Q: A histidine sits on a strand of the Bacillota tellurite resistance protein TehB, amid a largely hydrophobic site. What does an antibody Fv need in order to bind there?

The target is: MRLYVFSEKYDLIIAHGILQFIKKNDRDKFIKYMKANTKHSGYNVIAVFTDTIELPKDLEKHLIGIFKEEEIKSYYDDWEIEMFESYIFEDEHENGLRHSHAINKIVARKI

The starting Fv is: VH: EVQLVESGGGLIQPGGSLRLSCAASGFTLYHDLFSWVRQAPGKGLEWVSVIFDPPGTAYADSVKGRFTISRDNSKNTLYLQMSSLRAEDTAVYYCARGFFFFLDYWGQGTMVTVSS VL: DIQMTQSPFTLSASVGDRVTITCRASQSLLIPMNWYQQKPGKAPKLLIYANTNLKSGVPSRFSGSESGTDFTLTISSLQPEDFATYYCQQFFFSSITFGQGTKVEIK

Predicted starting complex, target first:
Amino acid sequence: MRLYVFSEKYDLIIAHGILQFIKKNDRDKFIKYMKANTKHSGYNVIAVFTDTIELPKDLEKHLIGIFKEEEIKSYYDDWEIEMFESYIFEDEHENGLRHSHAINKIVARKI
Amino acid sequence: EVQLVESGGGLIQPGGSLRLSCAASGFTLYHDLFSWVRQAPGKGLEWVSVIFDPPGTAYADSVKGRFTISRDNSKNTLYLQMSSLRAEDTAVYYCARGFFFFLDYWGQGTMVTVSS
Amino acid sequence: DIQMTQSPFTLSASVGDRVTITCRASQSLLIPMNWYQQKPGKAPKLLIYANTNLKSGVPSRFSGSESGTDFTLTISSLQPEDFATYYCQQFFFSSITFGQGTKVEIK
Repeated sequence: MRLYVFSEKYDLIIAHGILQFIKKNDRDKFIKYMKANTKHSGYNVIAVFTDTIELPKDLEKHLIGIFKEEEIKSYYDDWEIEMFESYIFEDEHENGLRHSHAINKIVARKI
Repeated sequence: EVQLVESGGGLIQPGGSLRLSCAASGFTLYHDLFSWVRQAPGKGLEWVSVIFDPPGTAYADSVKGRFTISRDNSKNTLYLQMSSLRAEDTAVYYCARGFFFFLDYWGQGTMVTVSS
Repeated sequence: DIQMTQSPFTLSASVGDRVTITCRASQSLLIPMNWYQQKPGKAPKLLIYANTNLKSGVPSRFSGSESGTDFTLTISSLQPEDFATYYCQQFFFSSITFGQGTKVEIK
């Protein structure tokens, strides 16, 4: 196993549709890690599923870290929120199944 | 039906430039992540670039400063502008849709050959 | 930089064999792993997303699991159409990383 400590922080970290597939306690640790590895004036860009609408049955058991509406904002109280958006997105997945997803998307800048 | 169709590949000399296109149909580009992924002959998959919404891009270190990903939502088309091409850029270039962090739809690929 | 070590590089197997392919991630941050199948001359095709979830239409003989930084793809009973190259993949921070690939060949 290689022990690697990042020597440089990032201008931009993206977590697009990842966090809802991670256990709630582990996602809290992951978000702290993202924030710690972001340069001052750097950005985190996050999109998550929320429980605002009924979850698709084929995804329900896999979304072990689903967010509540606006919950992601609470992780960034100490940053500048440049954008926050709450919307319903309809998409066609494999097999032609159509799913509706409740999304929170946030762009936060480290002060 | 979701489709991604790449075009614009070909033979080019080192130092040359080429623009790849990826036409998307059956979905919109607005909320998804789109990536270029390449595969050199007989080699594995190598991520090249991603574009996401709100507008943002990221690049593999091997192509930073030489390649530019962009999109035209009105044409539902993704682009990869390649410049200062090198022999090691020789590969099949795939366009892929990221429904979040996984690439669930792939085009057929377009071949780029960089050779003297 | 995210590093992944995929093993084995090449695997010889017979129809009916149980096949196991492993990726080890350099980070223990519980980032989900995805798995792809690629046949010669074809684009890769998603099999499993977020460690264990089969993409619709993927046969149930395919399964995924994770333990810490170790992620596995298992084919419980190899079929003739499963001879292909398999890749693991993660999306971490601002980059996508693929494993080196595992070519599953007929014995």

A: The structures and binding effects discussed here all come from computation, not from measurement. Numbering runs sequentially along each chain; binder residues are marked VH or VL, and unmarked ones belong to the target. The histidine is H16, and VH L33 rests against it. Each design is compared with the template, the best design so far.

Q: Are VH F101L, VL A50G, VL S56G and VL F93Y together neutral as far as binding goes?

A: No, they are predicted to be severely detrimental. In the template, VH F101 in CDR-H3 covers G17, I18 and F21, VL A50 meets F21, and VL S56 meets E94. VL F93 lies against Y10, I13 and Y33. The variant cannot be placed reliably, so its contacts are unknown. Smaller side chains near F21 or a hydroxyl in a greasy pocket could be costly, but no swap is isolated.

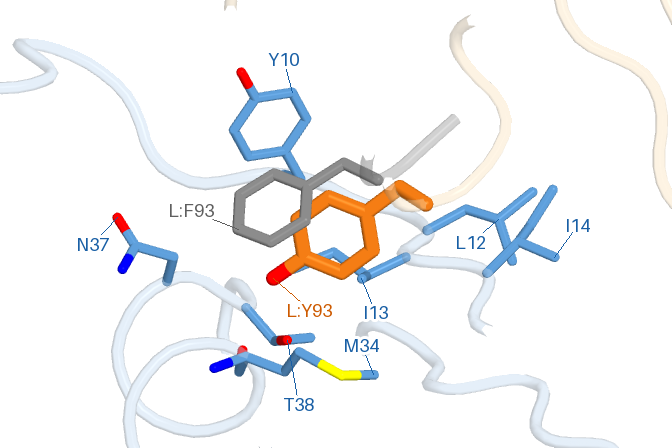
VL F93Y is laid onto the earlier pose, with the old side chain gray, the new one orange, and target residues including Y10, I13 and M34 blue. The close-ups each come from a single predicted structure, whose polar contacts are dashed; the text goes by what most predictions agree on, which may be fewer bonds.

Q: What is the expected outcome of VH R97P relative to the template?

A: Likely comparable, so the template stays. The arginine at the base of CDR-H3 forms a salt bridge with D91, while proline makes no lasting contact. Meanwhile VH F99 gains G17, VH F100 gains F21, and VL L29 gains F6. Either the bridge is worth little or the new packing offsets its loss.

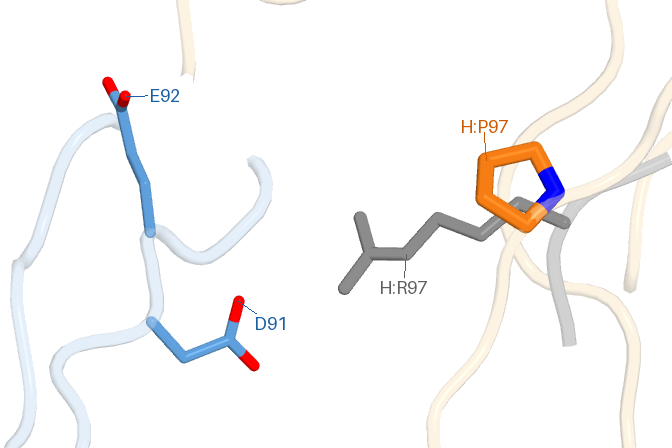
VH R97P is shown with target D91 and E92.

Q: Judge the design with VH F52K, VH D53K, VH T57R and VH F101W: does binding drop?

A: Yes, predicted binding drops steeply, and no dependable pose emerges. In the template's CDR-H2, VH F52 sits on L12, I14 and V45, VH D53 has a backbone hydrogen bond with K105, and VH T57 grazes L12. Positive charges plausibly suit neither that hydrophobic patch nor the nearby lysine, though the tryptophan might also crowd I18 and F21.

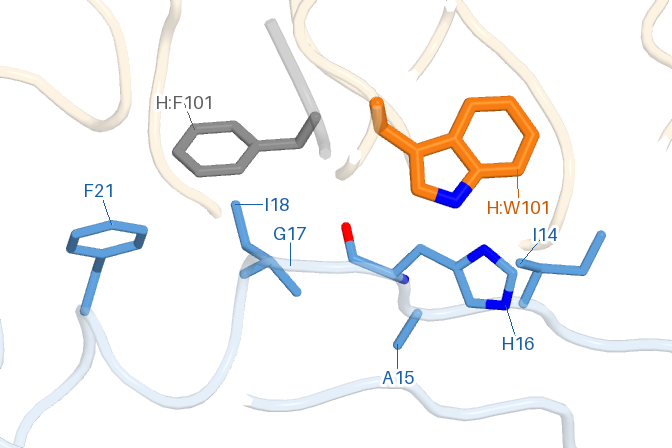
VH F101W is shown with target H16, G17, I18 and F21.

Q: Rate VL P32I as positive, negative or null for affinity.

A: Strongly negative, the prediction says. This CDR-L1 proline presses against I18, and with isoleucine the complex has no trustworthy arrangement. Both residues are nonpolar, so proline's compact shape or its restraint on the loop probably matters.

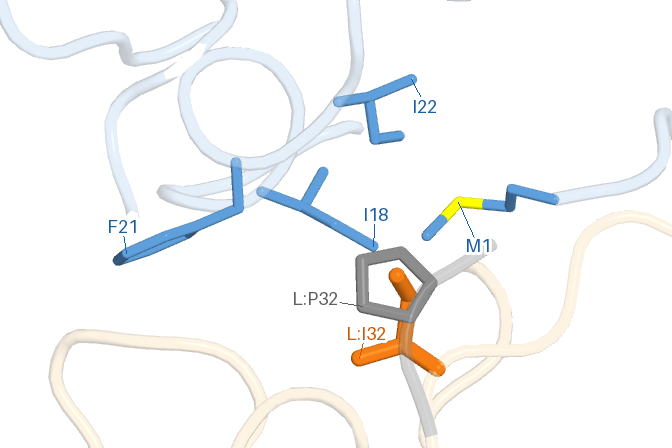
VL P32I is shown with target I18, F21 and I22.

Q: Does VH D32F reduce binding to the target?

A: No, it is predicted to increase it. The CDR-H1 aspartate only brushes F89, whereas phenylalanine packs against it. An aromatic ring presumably makes a better neighbor for that ring than a carboxylate, which is costly to shield from water. This design becomes the template.

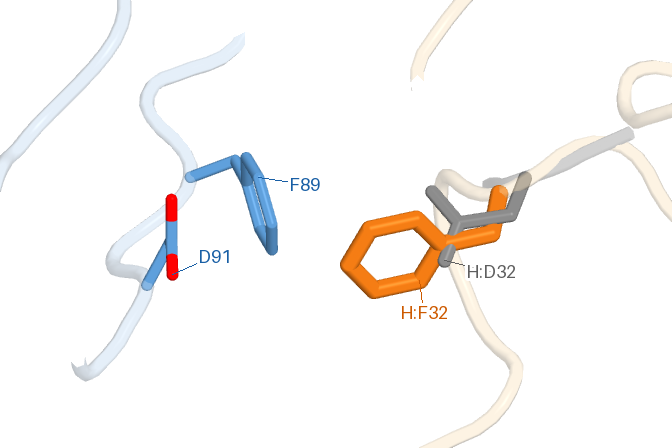
VH D32F is shown with target F89 and D91.

Q: Were the binder to carry VH H31M, VL S28Y, VL I31F and VL A50L, how would it fare?

A: Likely far worse than the template, with no reliable pose computed. VH H31 hydrogen-bonds to Y87 and leans on Y87 and F89, and methionine lacks its polar ring. VL S28 skims M1, VL I31 meets F30, and VL A50 meets F21. All the VL swaps add bulk, so crowding is possible, but the causes cannot be separated.

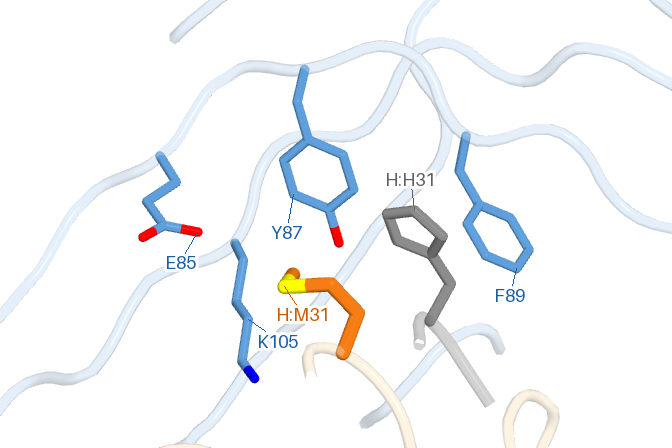
VH H31M is shown with target E85, Y87 and F89.

Q: Is VL S95E a neutral change for binding?

A: Yes, neutral in the prediction. Neither serine nor glutamate at this CDR-L3 position holds a contact with the target, which probably explains why the charge is tolerated. The template is unchanged.

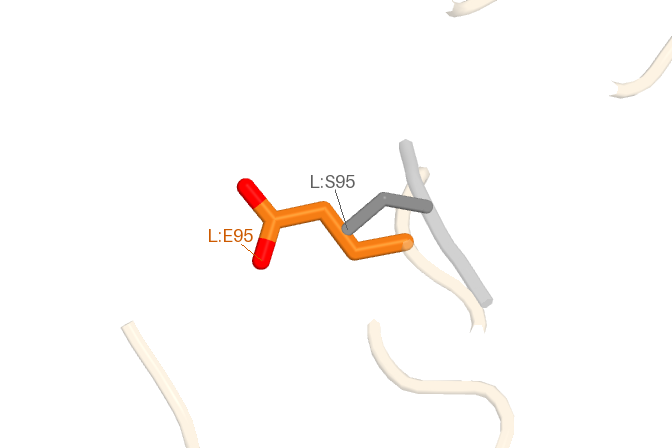
VL S95E is shown with no target residue close enough to draw.

Q: Report the expected outcome of VH Y30P with VL P32A, VL A50T and VL F92I.

A: Likely much impaired. VH Y30 lightly touches E85 and F89, and proline gives that up. VL A32 still meets I18, but VL T50 hardly reaches F21, and VL I92 contacts F30 where the phenylalanine contacts F6. Looser packing may contribute, as may changes in loop shape from adding and removing proline.

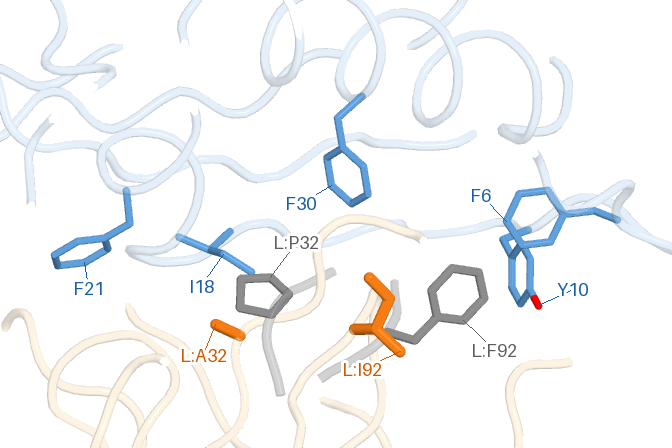
VL P32A and VL F92I are shown with target F6, I18 and F30.

Q: Judge VH L33F: does binding drop?

A: No, predicted binding holds steady. Both side chains rest on H16. VH F100 gains a backbone hydrogen bond to H16, but VH F52 loses V45, VH F101 loses G17, and VL F91 loses I14. It looks like an even trade, and the template keeps leucine.

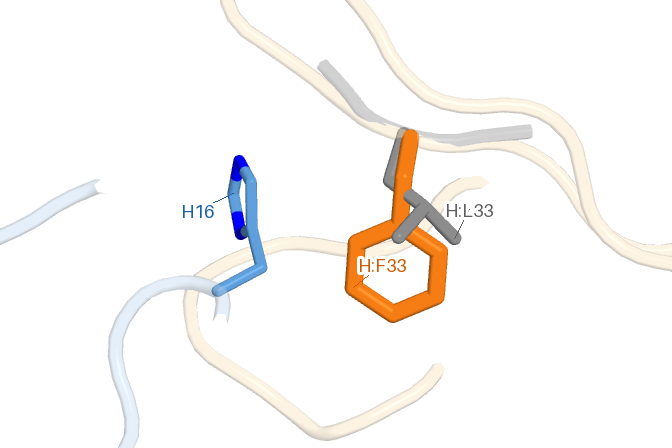
VH L33F is shown with target H16.

Q: How does VL F91W rate for affinity: positive, negative or null?

A: Null, by prediction. Either ring in CDR-L3 lies against I14, so the larger one seems to fit without adding anything useful. Phenylalanine stays.

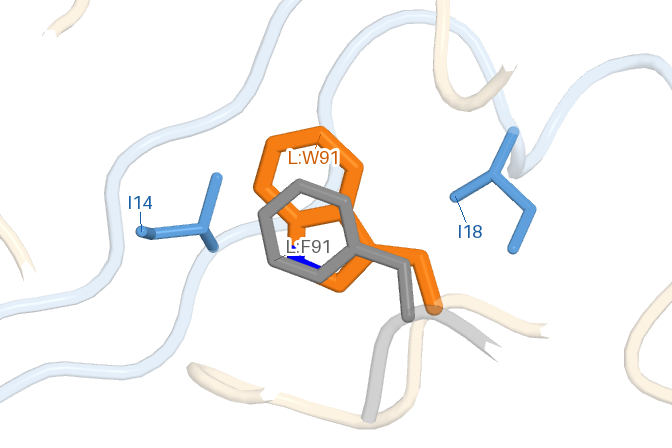
VL F91W is shown with target I14 and I18.

Q: Does VL L30G reduce binding?

A: No, binding is expected to hold. The CDR-L1 leucine contacts M1, I22 and D26, while glycine merely grazes M1 and I22. That packing appears dispensable, though the contacts do not say why. The template stays as it is.

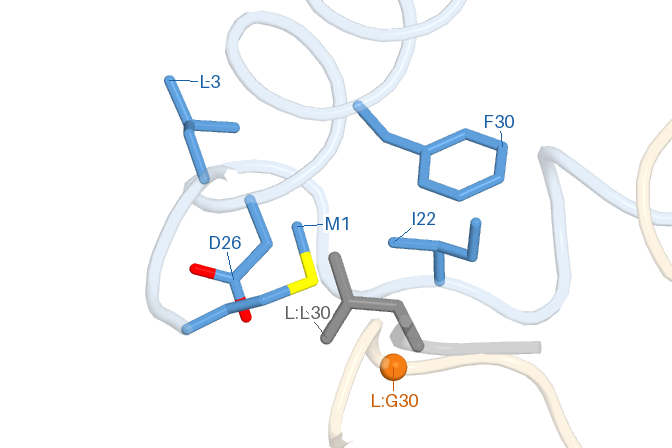
VL L30G is shown with target M1, I22 and D26.

Q: Were the binder to carry VH F52R alone, how would it fare?

A: Likely far worse, with no credible pose predicted. The phenylalanine covers I14 and V45, nonpolar strand residues that offer a charge no compensation. The earlier design with lysine here also fares badly, which fits a need for a hydrophobic side chain.

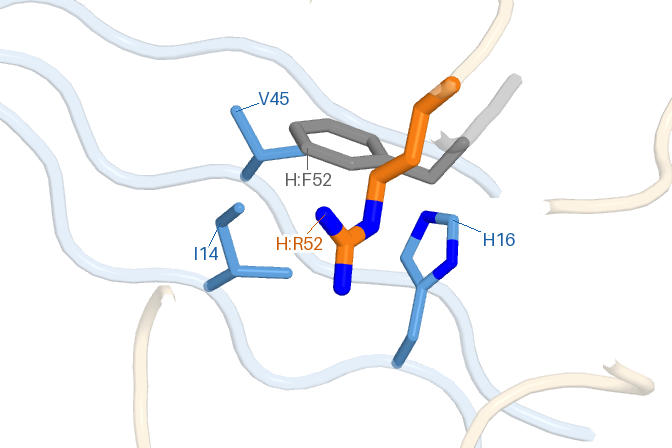
VH F52R is shown with target I14, H16 and V45.

Q: Is the combination of VH L33F, VH P55G, VH F99R and VL N53R neutral?

A: No, it is predicted to be detrimental. VH F99 nestles among F49, F89 and H101, and arginine exchanges that for a salt bridge with D91. VH F33 keeps H16, VL R53 keeps the packing and hydrogen bond with H62, and VH position 55 has no stable contact either way. Lost aromatic packing is the natural suspect, though glycine could also loosen CDR-H2.

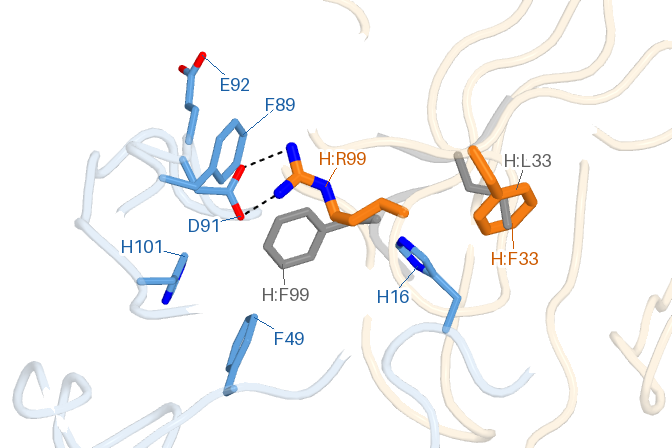
VH F99R and VH L33F are shown with target H16, F49, F89, D91 and H101.

Q: What outcome is expected for VH D53E and VH F100E with VL L30G and VL S95E?

A: Likely improved, and this becomes the template. Where VH D53 has a backbone hydrogen bond with K105, the longer glutamate forms a salt bridge with it and lies along M83, K105 and V107. VH F100 contacts H16, G17 and F49. Its replacement keeps G17 and F49, adds F21, and makes a hydrogen bond to Q20 and a backbone one to H16. Nearby packing shifts, with VH Y30 replacing VH H31 against Y87 and VH F52 leaving I14.

VL G30 gives up leucine's packing and only brushes I22, and VL position 95 remains out of contact. Each VL swap is neutral alone, so the gain probably comes from one or both VH glutamates.

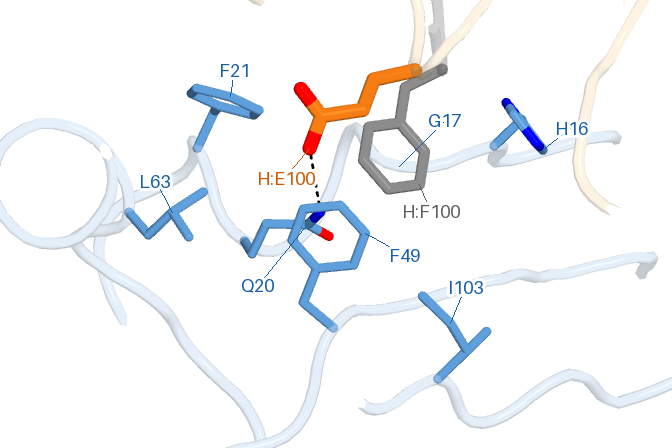
VH F100E is shown with target H16, G17, Q20, F21 and F49.

Q: Judge VH F32Q and VH F101P with VL S56D and VL F93L: does binding drop?

A: Yes, computed binding drops sharply. VH F101 pairs backbone to backbone with H16 and covers I18 and F21. Proline, which has no amide hydrogen, touches G17 and I18 but loses that bond and F21. VL L93 retains Y10, I13 and Y33 but not M34. VL S56 skims E94 and N95, whereas aspartate lands near the like charge of D58. VH Q32 still meets F89. Several of these changes could share the blame.

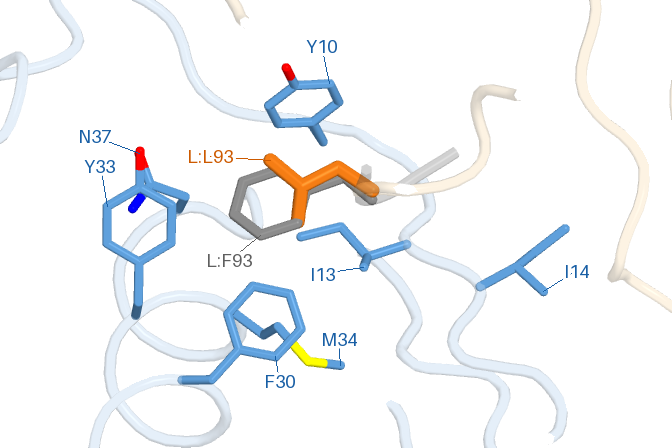
VL F93L is shown with target Y10, I13, Y33 and M34.

Q: Rate VH G56L as positive, negative or null for affinity.

A: Negative, according to the prediction. The CDR-H2 glycine lightly touches L12, I14 and V45, and leucine packs against L12 and V45. Elsewhere, VH Y30 loses its packing with Y87, and VH H31 loses I103 and its backbone bond to H16. Although VH H31 picks up Y87 and VH F99 picks up H16, the added bulk may shift the binder into a poorer fit.

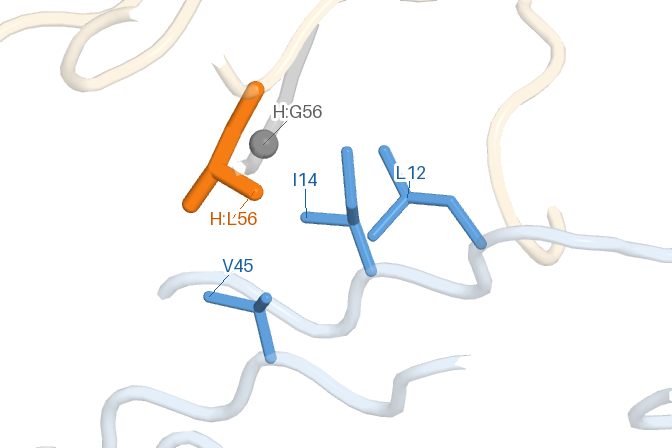
VH G56L is shown with target L12, I14 and V45.

Q: Which design comes out best overall?

A: The one carrying VH D32F, VH D53E, VH F100E, VL L30G and VL S95E. It is predicted to bind far better than the start, with moderate confidence in the modelled interface.

Its sequence is: VH: EVQLVESGGGLIQPGGSLRLSCAASGFTLYHFLFSWVRQAPGKGLEWVSVIFEPPGTAYADSVKGRFTISRDNSKNTLYLQMSSLRAEDTAVYYCARGFEFFLDYWGQGTMVTVSS VL: DIQMTQSPFTLSASVGDRVTITCRASQSLGIPMNWYQQKPGKAPKLLIYANTNLKSGVPSRFSGSESGTDFTLTISSLQPEDFATYYCQQFFFSEITFGQGTKVEIK

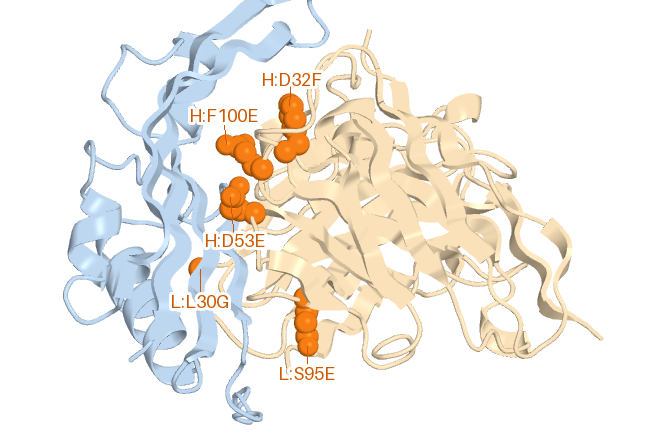
The whole final complex is shown with the target pale blue, the binder pale orange, and side chains that differ from the start as orange spheres.

Q: What does this target want from a binder?

A: The predictions favor aromatic side chains across the hydrophobic surface around H16: VH F32 on F89, VH F52 by V45, VH F99 among F49, F89 and H101, VH F101 on I18 and F21, and VL F93 against Y10, I13, Y33 and M34. Single swaps support VH F32 and VH F52, while the others rest on contacts and combined swaps.

They also favor polar groups with a partner in reach, such as VH E53 by K105 and VH E100 by Q20, along with backbone hydrogen bonds to H16. VH positions 33 and 97 and VL positions 30, 91 and 95 tolerate the swaps tried.

They argue against positive charge at VH 52 and extra bulk at VL P32 or VH G56. Less certainly, they disfavor proline at VH 101, an acid near target D58, and trading the packing of VH F99 for a salt bridge.